A nanobody against intraflagellar transport protein 56-like protein

The starting design is a 125-residue nanobody resting against a mostly helical patch of intraflagellar transport protein 56-like protein. Every structure and binding call here comes from prediction rather than measurement.

Target sequence, possibly a single domain: MGQFFYSAKAFDLLEKIDTNPEYWEGKRGACCGLFQMIVAKKEPKEMIHEIFTLLRNSSNPQTEQIIKVMKNWGKENNVIV

Starting nanobody: QVQLVESGGGLVQAGGSLRLSCAASGRTSSITVMGWFRQAPGKEREFVAAISIRRGSTYYADSVKGRFTISRDNAKNTVYLQMNSLKPEDTAVYYCAALTVPRDSSGGLEPSFYWGQGTQVTVSS

Numbering runs sequentially along each chain, without antibody conventions. The target residues named lie between 6 and 23, and those from 30 upward are the binder's.

The binder's CDR3 lays L99, V101, L109, P111 and F113 over a largely nonpolar surface around target A10, F11 and L14, while R103 forms a salt bridge with E22. Framework F47 and CDR2's A50 meet target L13, and CDR1's V33 meets I17. Elsewhere in CDR2, R54 and R55 pair with the target's loop residue D18, S57 hydrogen bonds to the I17 backbone, and Y59 lies against K16. Each candidate is made from the running best, initially this design, and compared with it.

The first candidate is Y59→F + L99→N + L109→I. Y59 touches target K16, L99 covers A10 and L14, and L109 sits against F11, E22 and Y23. If these substitutions are made, binding is likely to be far poorer. No reliable pose emerges. A polar amide at 99, facing nonpolar side chains, is a plausible cause, though the other changes may contribute.

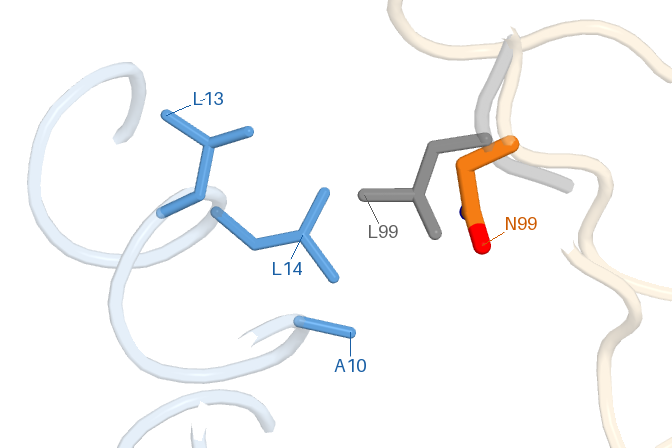
L99→N overlaid on the earlier pose near target A10, L13 and L14, with the old side chain gray, the new one orange and target residues blue. These views use one predicted model apiece and draw its polar contacts as dashes; the description keeps to bonds found in a majority of the models.

In S52→F + R55→Y + F113→S, the outgoing residues graze target I17, pair with D18 and rest on A10, respectively. The set is likely, relative to the running best, strongly detrimental to binding. The complex cannot be modelled with confidence. Serine probably leaves A10 poorly covered, and the new CDR2 rings may suit the acidic loop badly.

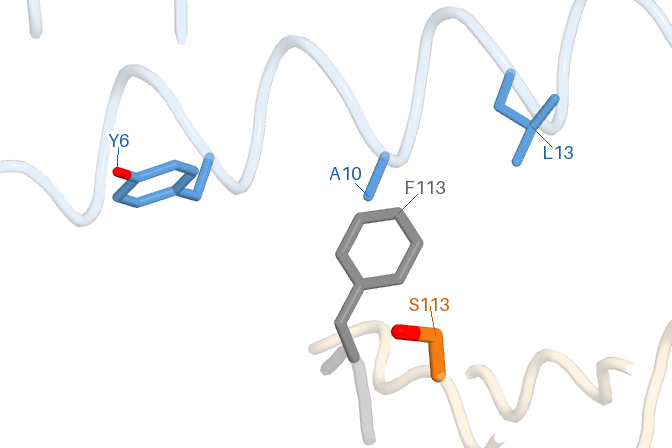
F113→S beside target Y6, A10 and L13.

S52→N + S57→N + F113→W replaces the serines at target I17 and the phenylalanine on A10. With it, the binder likely ranks above the running best. The asparagines keep the serines' contacts, while W113 spreads across Y6, A10 and L13 and hydrogen bonds to the Y6 backbone. Indole offers both a broader face and an NH donor, making it the likeliest contributor, although it is not tested alone. All three substitutions are carried forward.

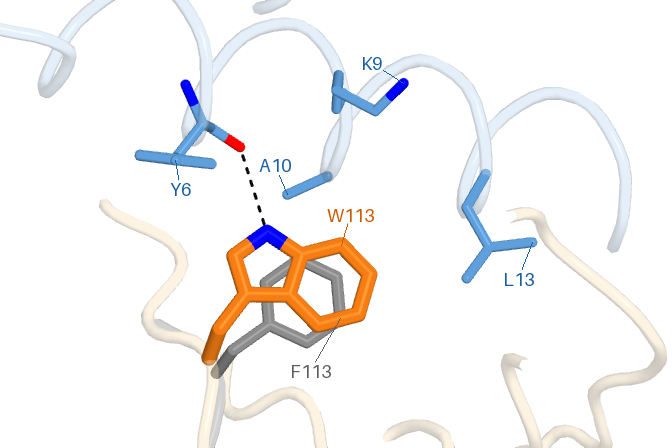
F113→W with target Y6, K9, A10 and L13.

Next comes A50→R + Y59→N + P111→S, at residues touching target L13, K16 and the S7, A10 and F11 patch, respectively. The predicted verdict is greatly reduced binding, with no dependable pose. A long, charged arginine may be hard to fit where a methyl group met leucine, and the other changes also trade nonpolar surface for polar groups.

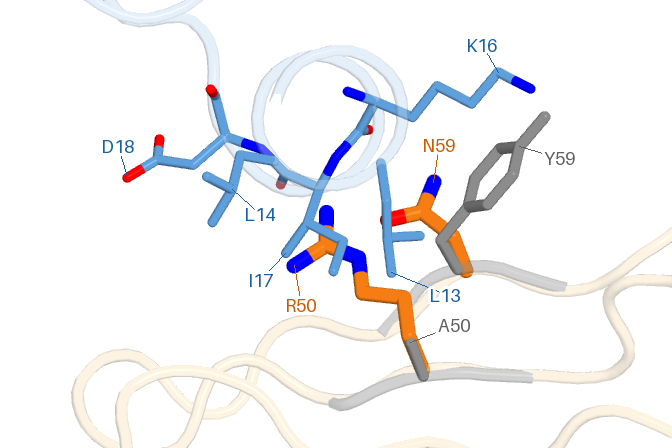
A50→R and Y59→N overlaid on the earlier pose near target L13, K16 and I17.

T32→E + N57→S + P102→D alters a light contact with target L14, the bond to the I17 backbone, and a proline with no lasting contact. If it is made, binding is likely to be comparable. E32 leans on L14, S57 and the unchanged N52 hydrogen bond to D18, and D102 stays clear. The small polar residues seem able to switch partners at little cost. The running best stands.

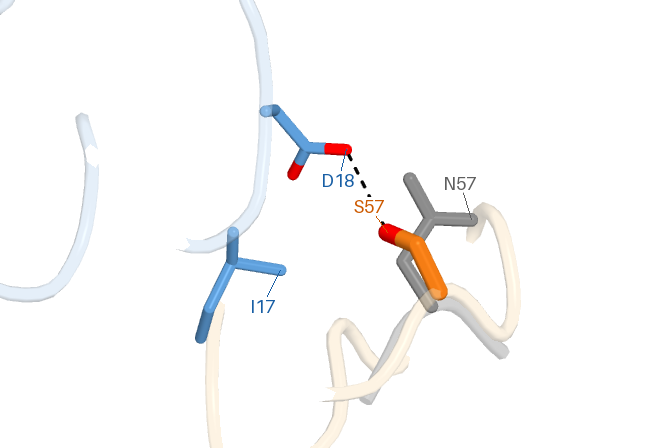
N57→S near target I17 and D18.

In T32→A + R55→S + L99→I, the old residues brush target L14, form a salt bridge with D18, and cover A10 and L14, respectively. The combination is likely beneficial for binding. A32 still grazes L14, I99 meets A10 and L13, and V33 picks up L14, while W113 lets go of L13. N57 leaves the I17 backbone and joins N52 and S55 in hydrogen bonding to D18. Short donors around the carboxylate may more than replace a flexible arginine, though the nonpolar repacking could matter as much. This becomes the running best.

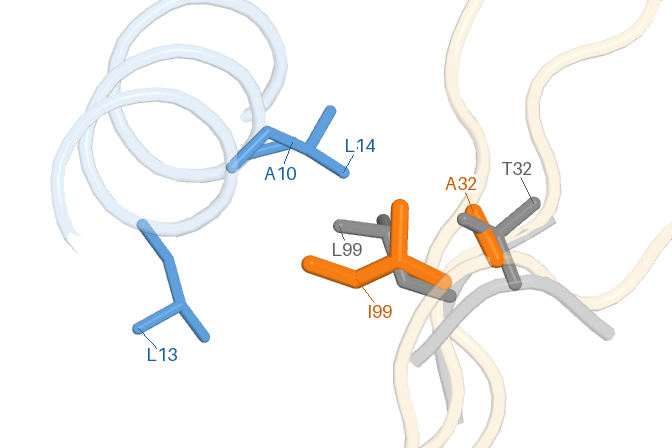
L99→I and T32→A with target A10, L13 and L14.

N52→E + N57→Y + L109→Y changes both asparagines bonded to target D18 and the leucine against F11, E22 and Y23. With these substitutions, the binder likely ranks far below the running best. No trustworthy pose is found. Glutamate at 52 would put like charges together, and a ring at 57 may crowd the loop, so little can be concluded about position 109.

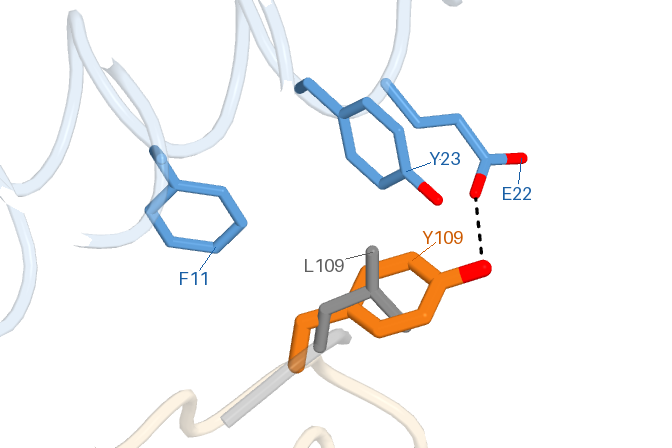
L109→Y beside target F11, E22 and Y23.

A50→E + S55→Y + N57→F replaces the alanine on target L13 and two of the donors to D18. The expected verdict is sharply reduced binding. E50 lies against L13 and I17, Y55 has no lasting contact, F57 only skims I17, and N52 also leaves D18. Burying a carboxylate while abandoning these hydrogen bonds probably outweighs the new packing of binder F37 on L13 and I99 on L14.

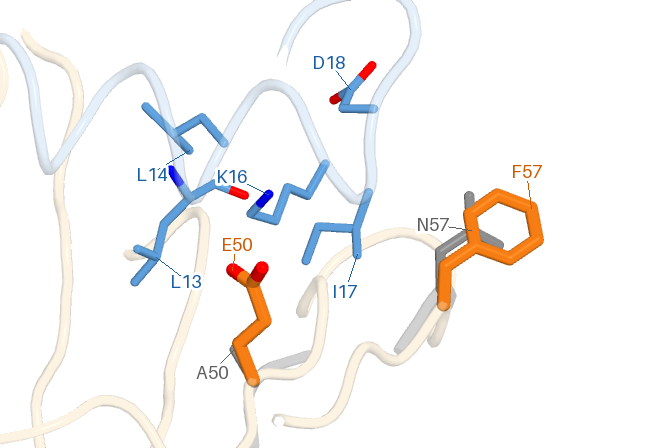
A50→E and N57→F near target L13, I17 and D18.

The candidate A32→F + V33→W + I99→Y + R103→K changes three residues along target A10, L13, L14 and I17, plus the partner of E22. If it is made, binding is likely to be much poorer. The model settles on no convincing pose. Three large rings probably overfill the space against the helix, which obscures any effect of the lysine.

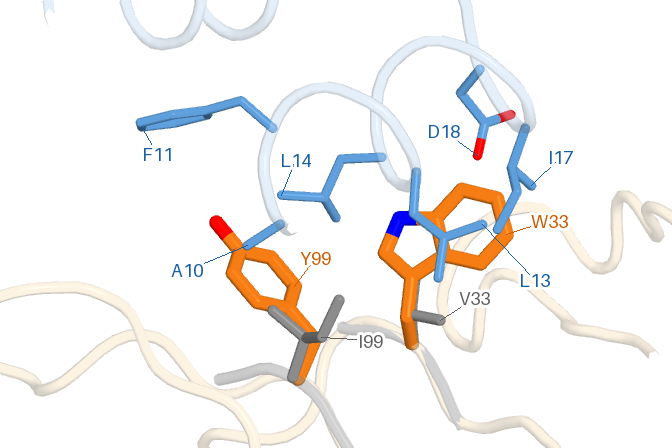
I99→Y and V33→W overlaid on the earlier pose near target A10, L13, L14 and I17.

S55→G + R103→K + W113→S involves the hydrogen bond to target D18, the salt bridge to E22, and the indole over Y6, K9 and A10. It is likely, relative to the running best, highly detrimental to binding. The pose is uncertain, as it was with the earlier serine at 113, which points to the missing ring. Lysine keeps the charge at 103 but may not reproduce arginine's geometry.

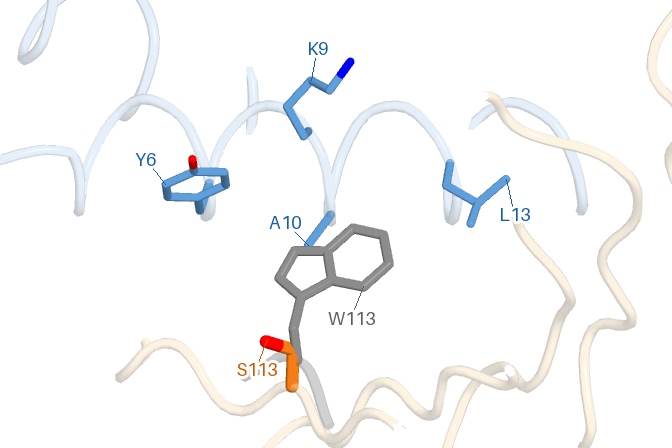
W113→S overlaid on the earlier pose near target Y6, K9, A10 and L13.

In N52→K + N57→F + G107→Q, the asparagines bond to target D18 and the glycine just reaches E22. With this set, the binder likely ranks far below the running best. K52 gains a salt bridge to D18 and a hydrogen bond to Y23, but F57 merely rests on D18, S55 loses its bond, and Q107 makes no steady contact. An attractive charge pair apparently cannot offset the rest, and an aromatic residue at 57 is again a suspect.

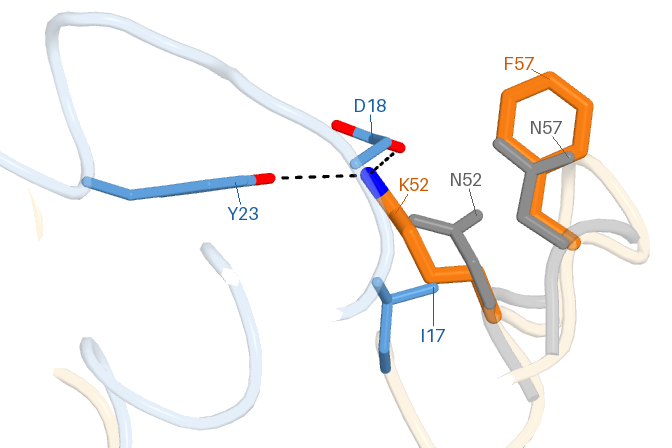
N52→K and N57→F with target I17, D18 and Y23.

V33→A + P102→V + G108→H + E110→I alters the valine on target L14 and I17 and three CDR3 residues without steady contacts. The predicted verdict is improved binding. A33 touches only lightly and the other new residues stay off the target, yet I99 gains L14 and W113 regains L13. A smaller residue at 33 may let CDR3 settle closer, or the loop changes may favor its bound shape; the contacts cannot decide. All four are carried forward.

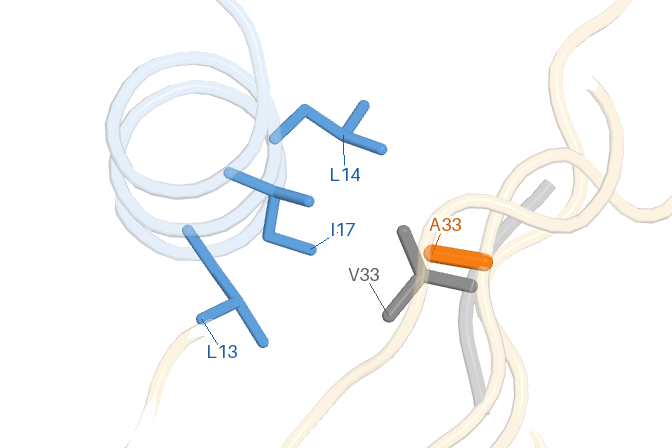
V33→A beside target L13, L14 and I17.

S55→N + Y59→G + P111→G replaces a donor to target D18, the ring on K16 and I17, and the proline on S7, A10 and F11. If these changes are made, binding is likely to be about the same. N55 and G59 keep only faint contacts, G111 hydrogen bonds to S7 through its backbone, and N52 turns from D18 to Y23. New packing by binder A32 on L14 and F37 on L13 may help balance the losses. The running best is unchanged.

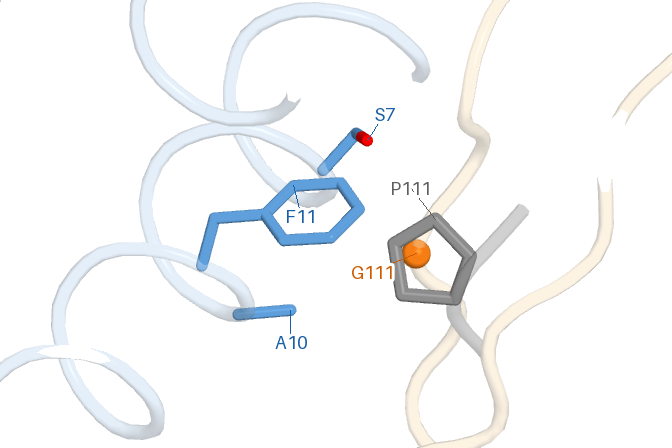
P111→G with target S7, A10 and F11.

S30→G + V102→L + S106→Y + H108→R concerns CDR1 and CDR3 residues that have no steady hold on the target. It is likely neutral for binding and is not adopted. The replacements make no lasting contact either, which suggests that these positions have room for varied chemistry.

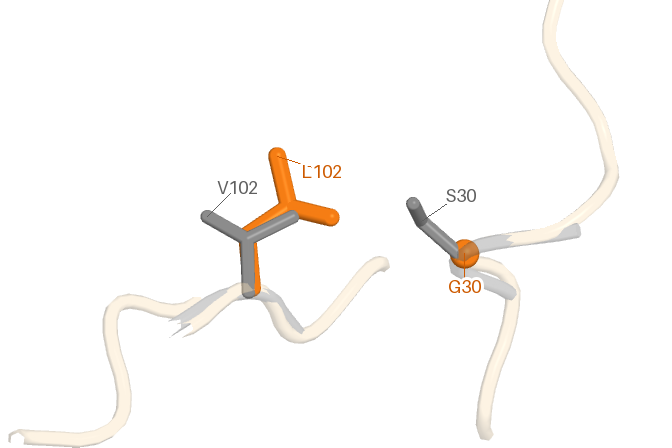
S30→G and V102→L, with no target residue close enough to draw.

In A50→G + Y59→W + L109→F, the old residues meet target L13 and I17, K16 and I17, and F11, E22 and Y23, respectively. With it, the binder likely ranks far below the running best. F109 keeps leucine's partners and W59 keeps K16, but G50 loses L13 and hardly reaches I17. Removing alanine's methyl may leave a gap, though the bulkier rings could also fit less well.

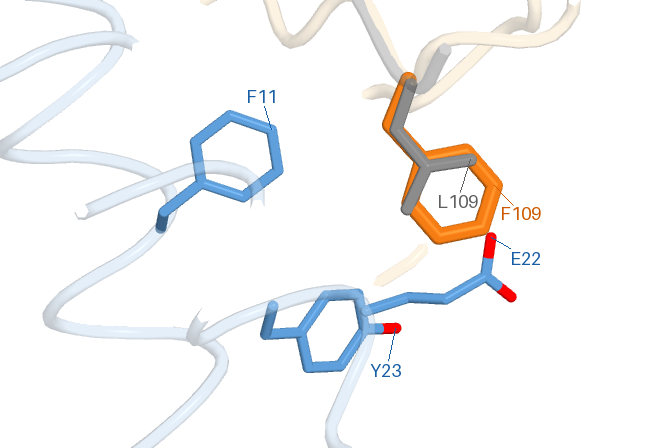
L109→F beside target F11, E22 and Y23.

S55→D + Y59→F + L109→Y changes the serine bonded to target D18, the tyrosine on K16 and I17, and the same CDR3 leucine. The expected verdict is unchanged binding, so the running best stays. Y109 keeps the packing and adds a hydrogen bond to E22, while F59 retains K16. D55 leaves D18, perhaps avoiding the like charge, and N52 and N57 bond to the I17 backbone. Since F59 and Y109 are tolerated here, their earlier companions more probably caused those predicted losses.

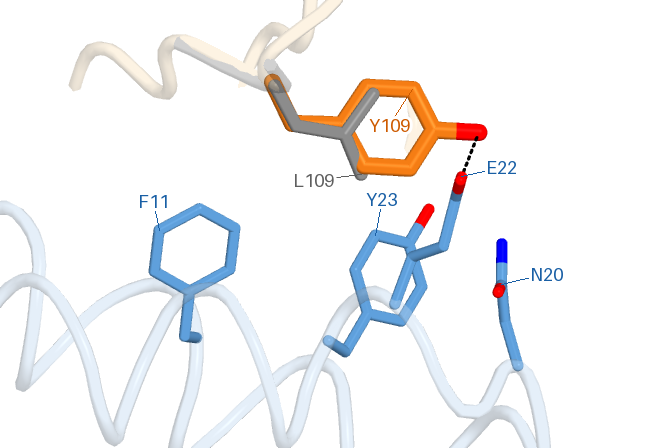
L109→Y with target F11, N20, E22 and Y23.

I99→P + R103→F + L109→F replaces the isoleucine over target A10, L13 and L14, the arginine paired with E22, and the leucine on F11, E22 and Y23. If it is made, binding is likely to be far poorer. No pose is predicted with confidence. Proline may distort the base of CDR3, and phenylalanine cannot form a salt bridge.

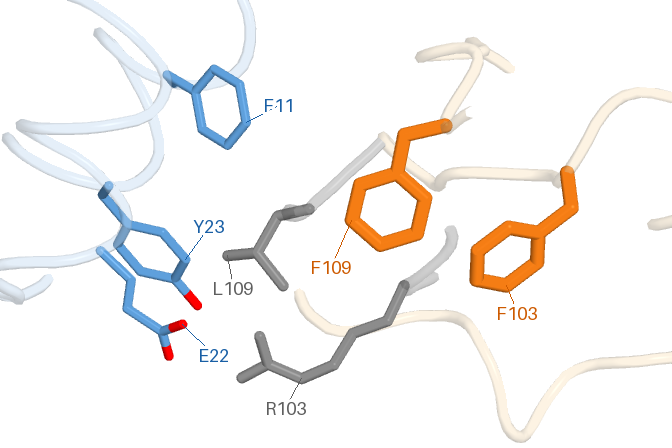
L109→F and R103→F overlaid on the earlier pose near target F11, E22 and Y23.

In A33→L + N52→S + S55→N, the alanine grazes target L14 and I17, and the other two bond to D18. The set is likely neutral for binding and is left aside. L33 packs against L13, L14 and I17, S52 rests on I17, N55 skims D18, and N57 returns to the I17 backbone. Added nonpolar contact may offset the lost bonds to D18, so position 33 evidently need not be tiny.

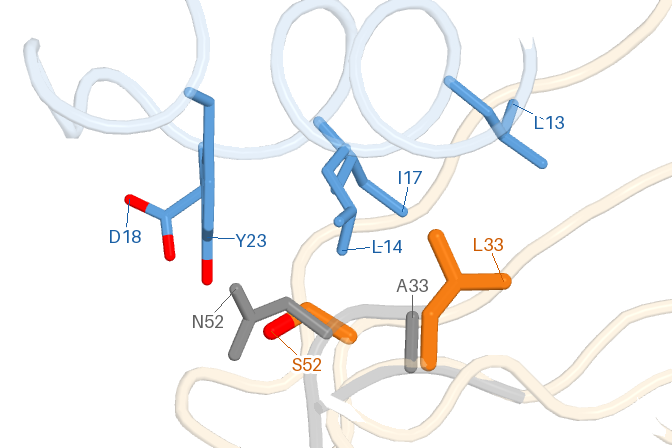
A33→L and N52→S near target L13, L14, I17 and D18.

A50→S + Y59→L + P111→I changes residues on target L13 and I17, on K16 and I17, and on S7, A10 and F11. With it, the binder likely ranks far below the running best. L59 keeps its partners, but S50 loses I17, I111 loses S7, and W113 slips off L13. These modest shifts do not fully explain the drop; a hydroxyl in a nonpolar spot or a branched residue at 111 may disturb the fit.

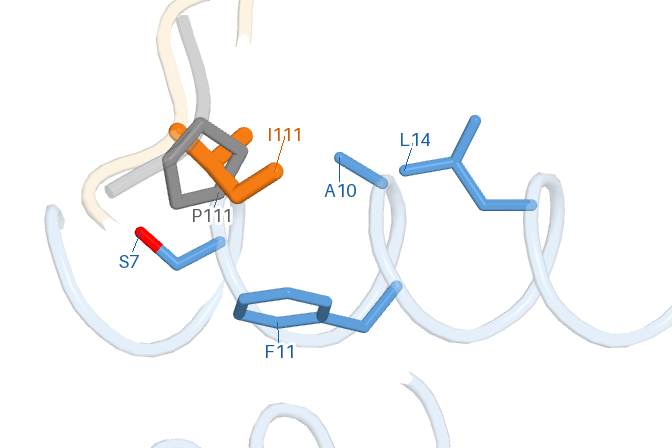
P111→I beside target S7, A10, F11 and L14.

The overall best is therefore the design that accumulates S52→N + S57→N + F113→W, then T32→A + R55→S + L99→I, then V33→A + P102→V + G108→H + E110→I. It is predicted to bind far better than the start, with a confidently modelled interface.

Final nanobody: QVQLVESGGGLVQAGGSLRLSCAASGRTSSIAAMGWFRQAPGKEREFVAAINIRSGNTYYADSVKGRFTISRDNAKNTVYLQMNSLKPEDTAVYYCAAITVVRDSSGHLIPSWYWGQGTQVTVSS

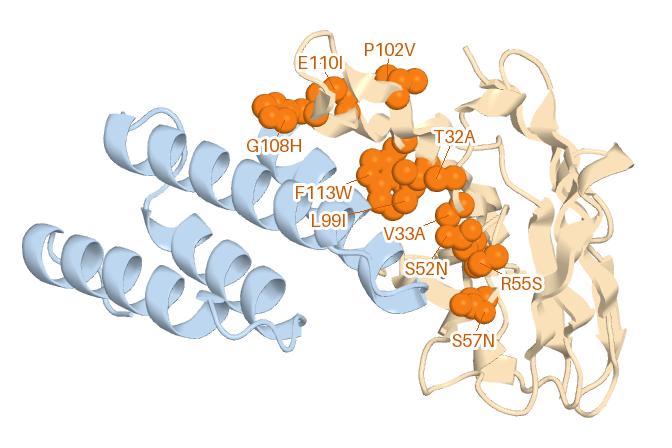
The whole final complex, with the target pale blue, the binder pale orange and side chains that differ from the start as orange spheres.

The predictions favor close nonpolar cover of the target's helical face: isoleucine at binder position 99 over A10, L13 and L14, tryptophan at 113 reaching the Y6 backbone, and F47 and A50 against L13. Leucine or tyrosine suits 109, and proline or glycine suits 111. At the acidic edge they favor R103 opposite E22 and small, neutral hydrogen-bonding residues at 52, 55 and 57, which can trade D18 for nearby partners. Position 33 accepts alanine, valine or leucine, 59 can do without its ring, and 102 and 108 are permissive.

The predictions disfavor candidates that replace A50 or R103, put serine at 113, place asparagine, tyrosine or proline at 99, or bring aromatic rings to 52, 55 or 57. Because substitutions always come in groups, these preferences are inferences from patterns across candidates.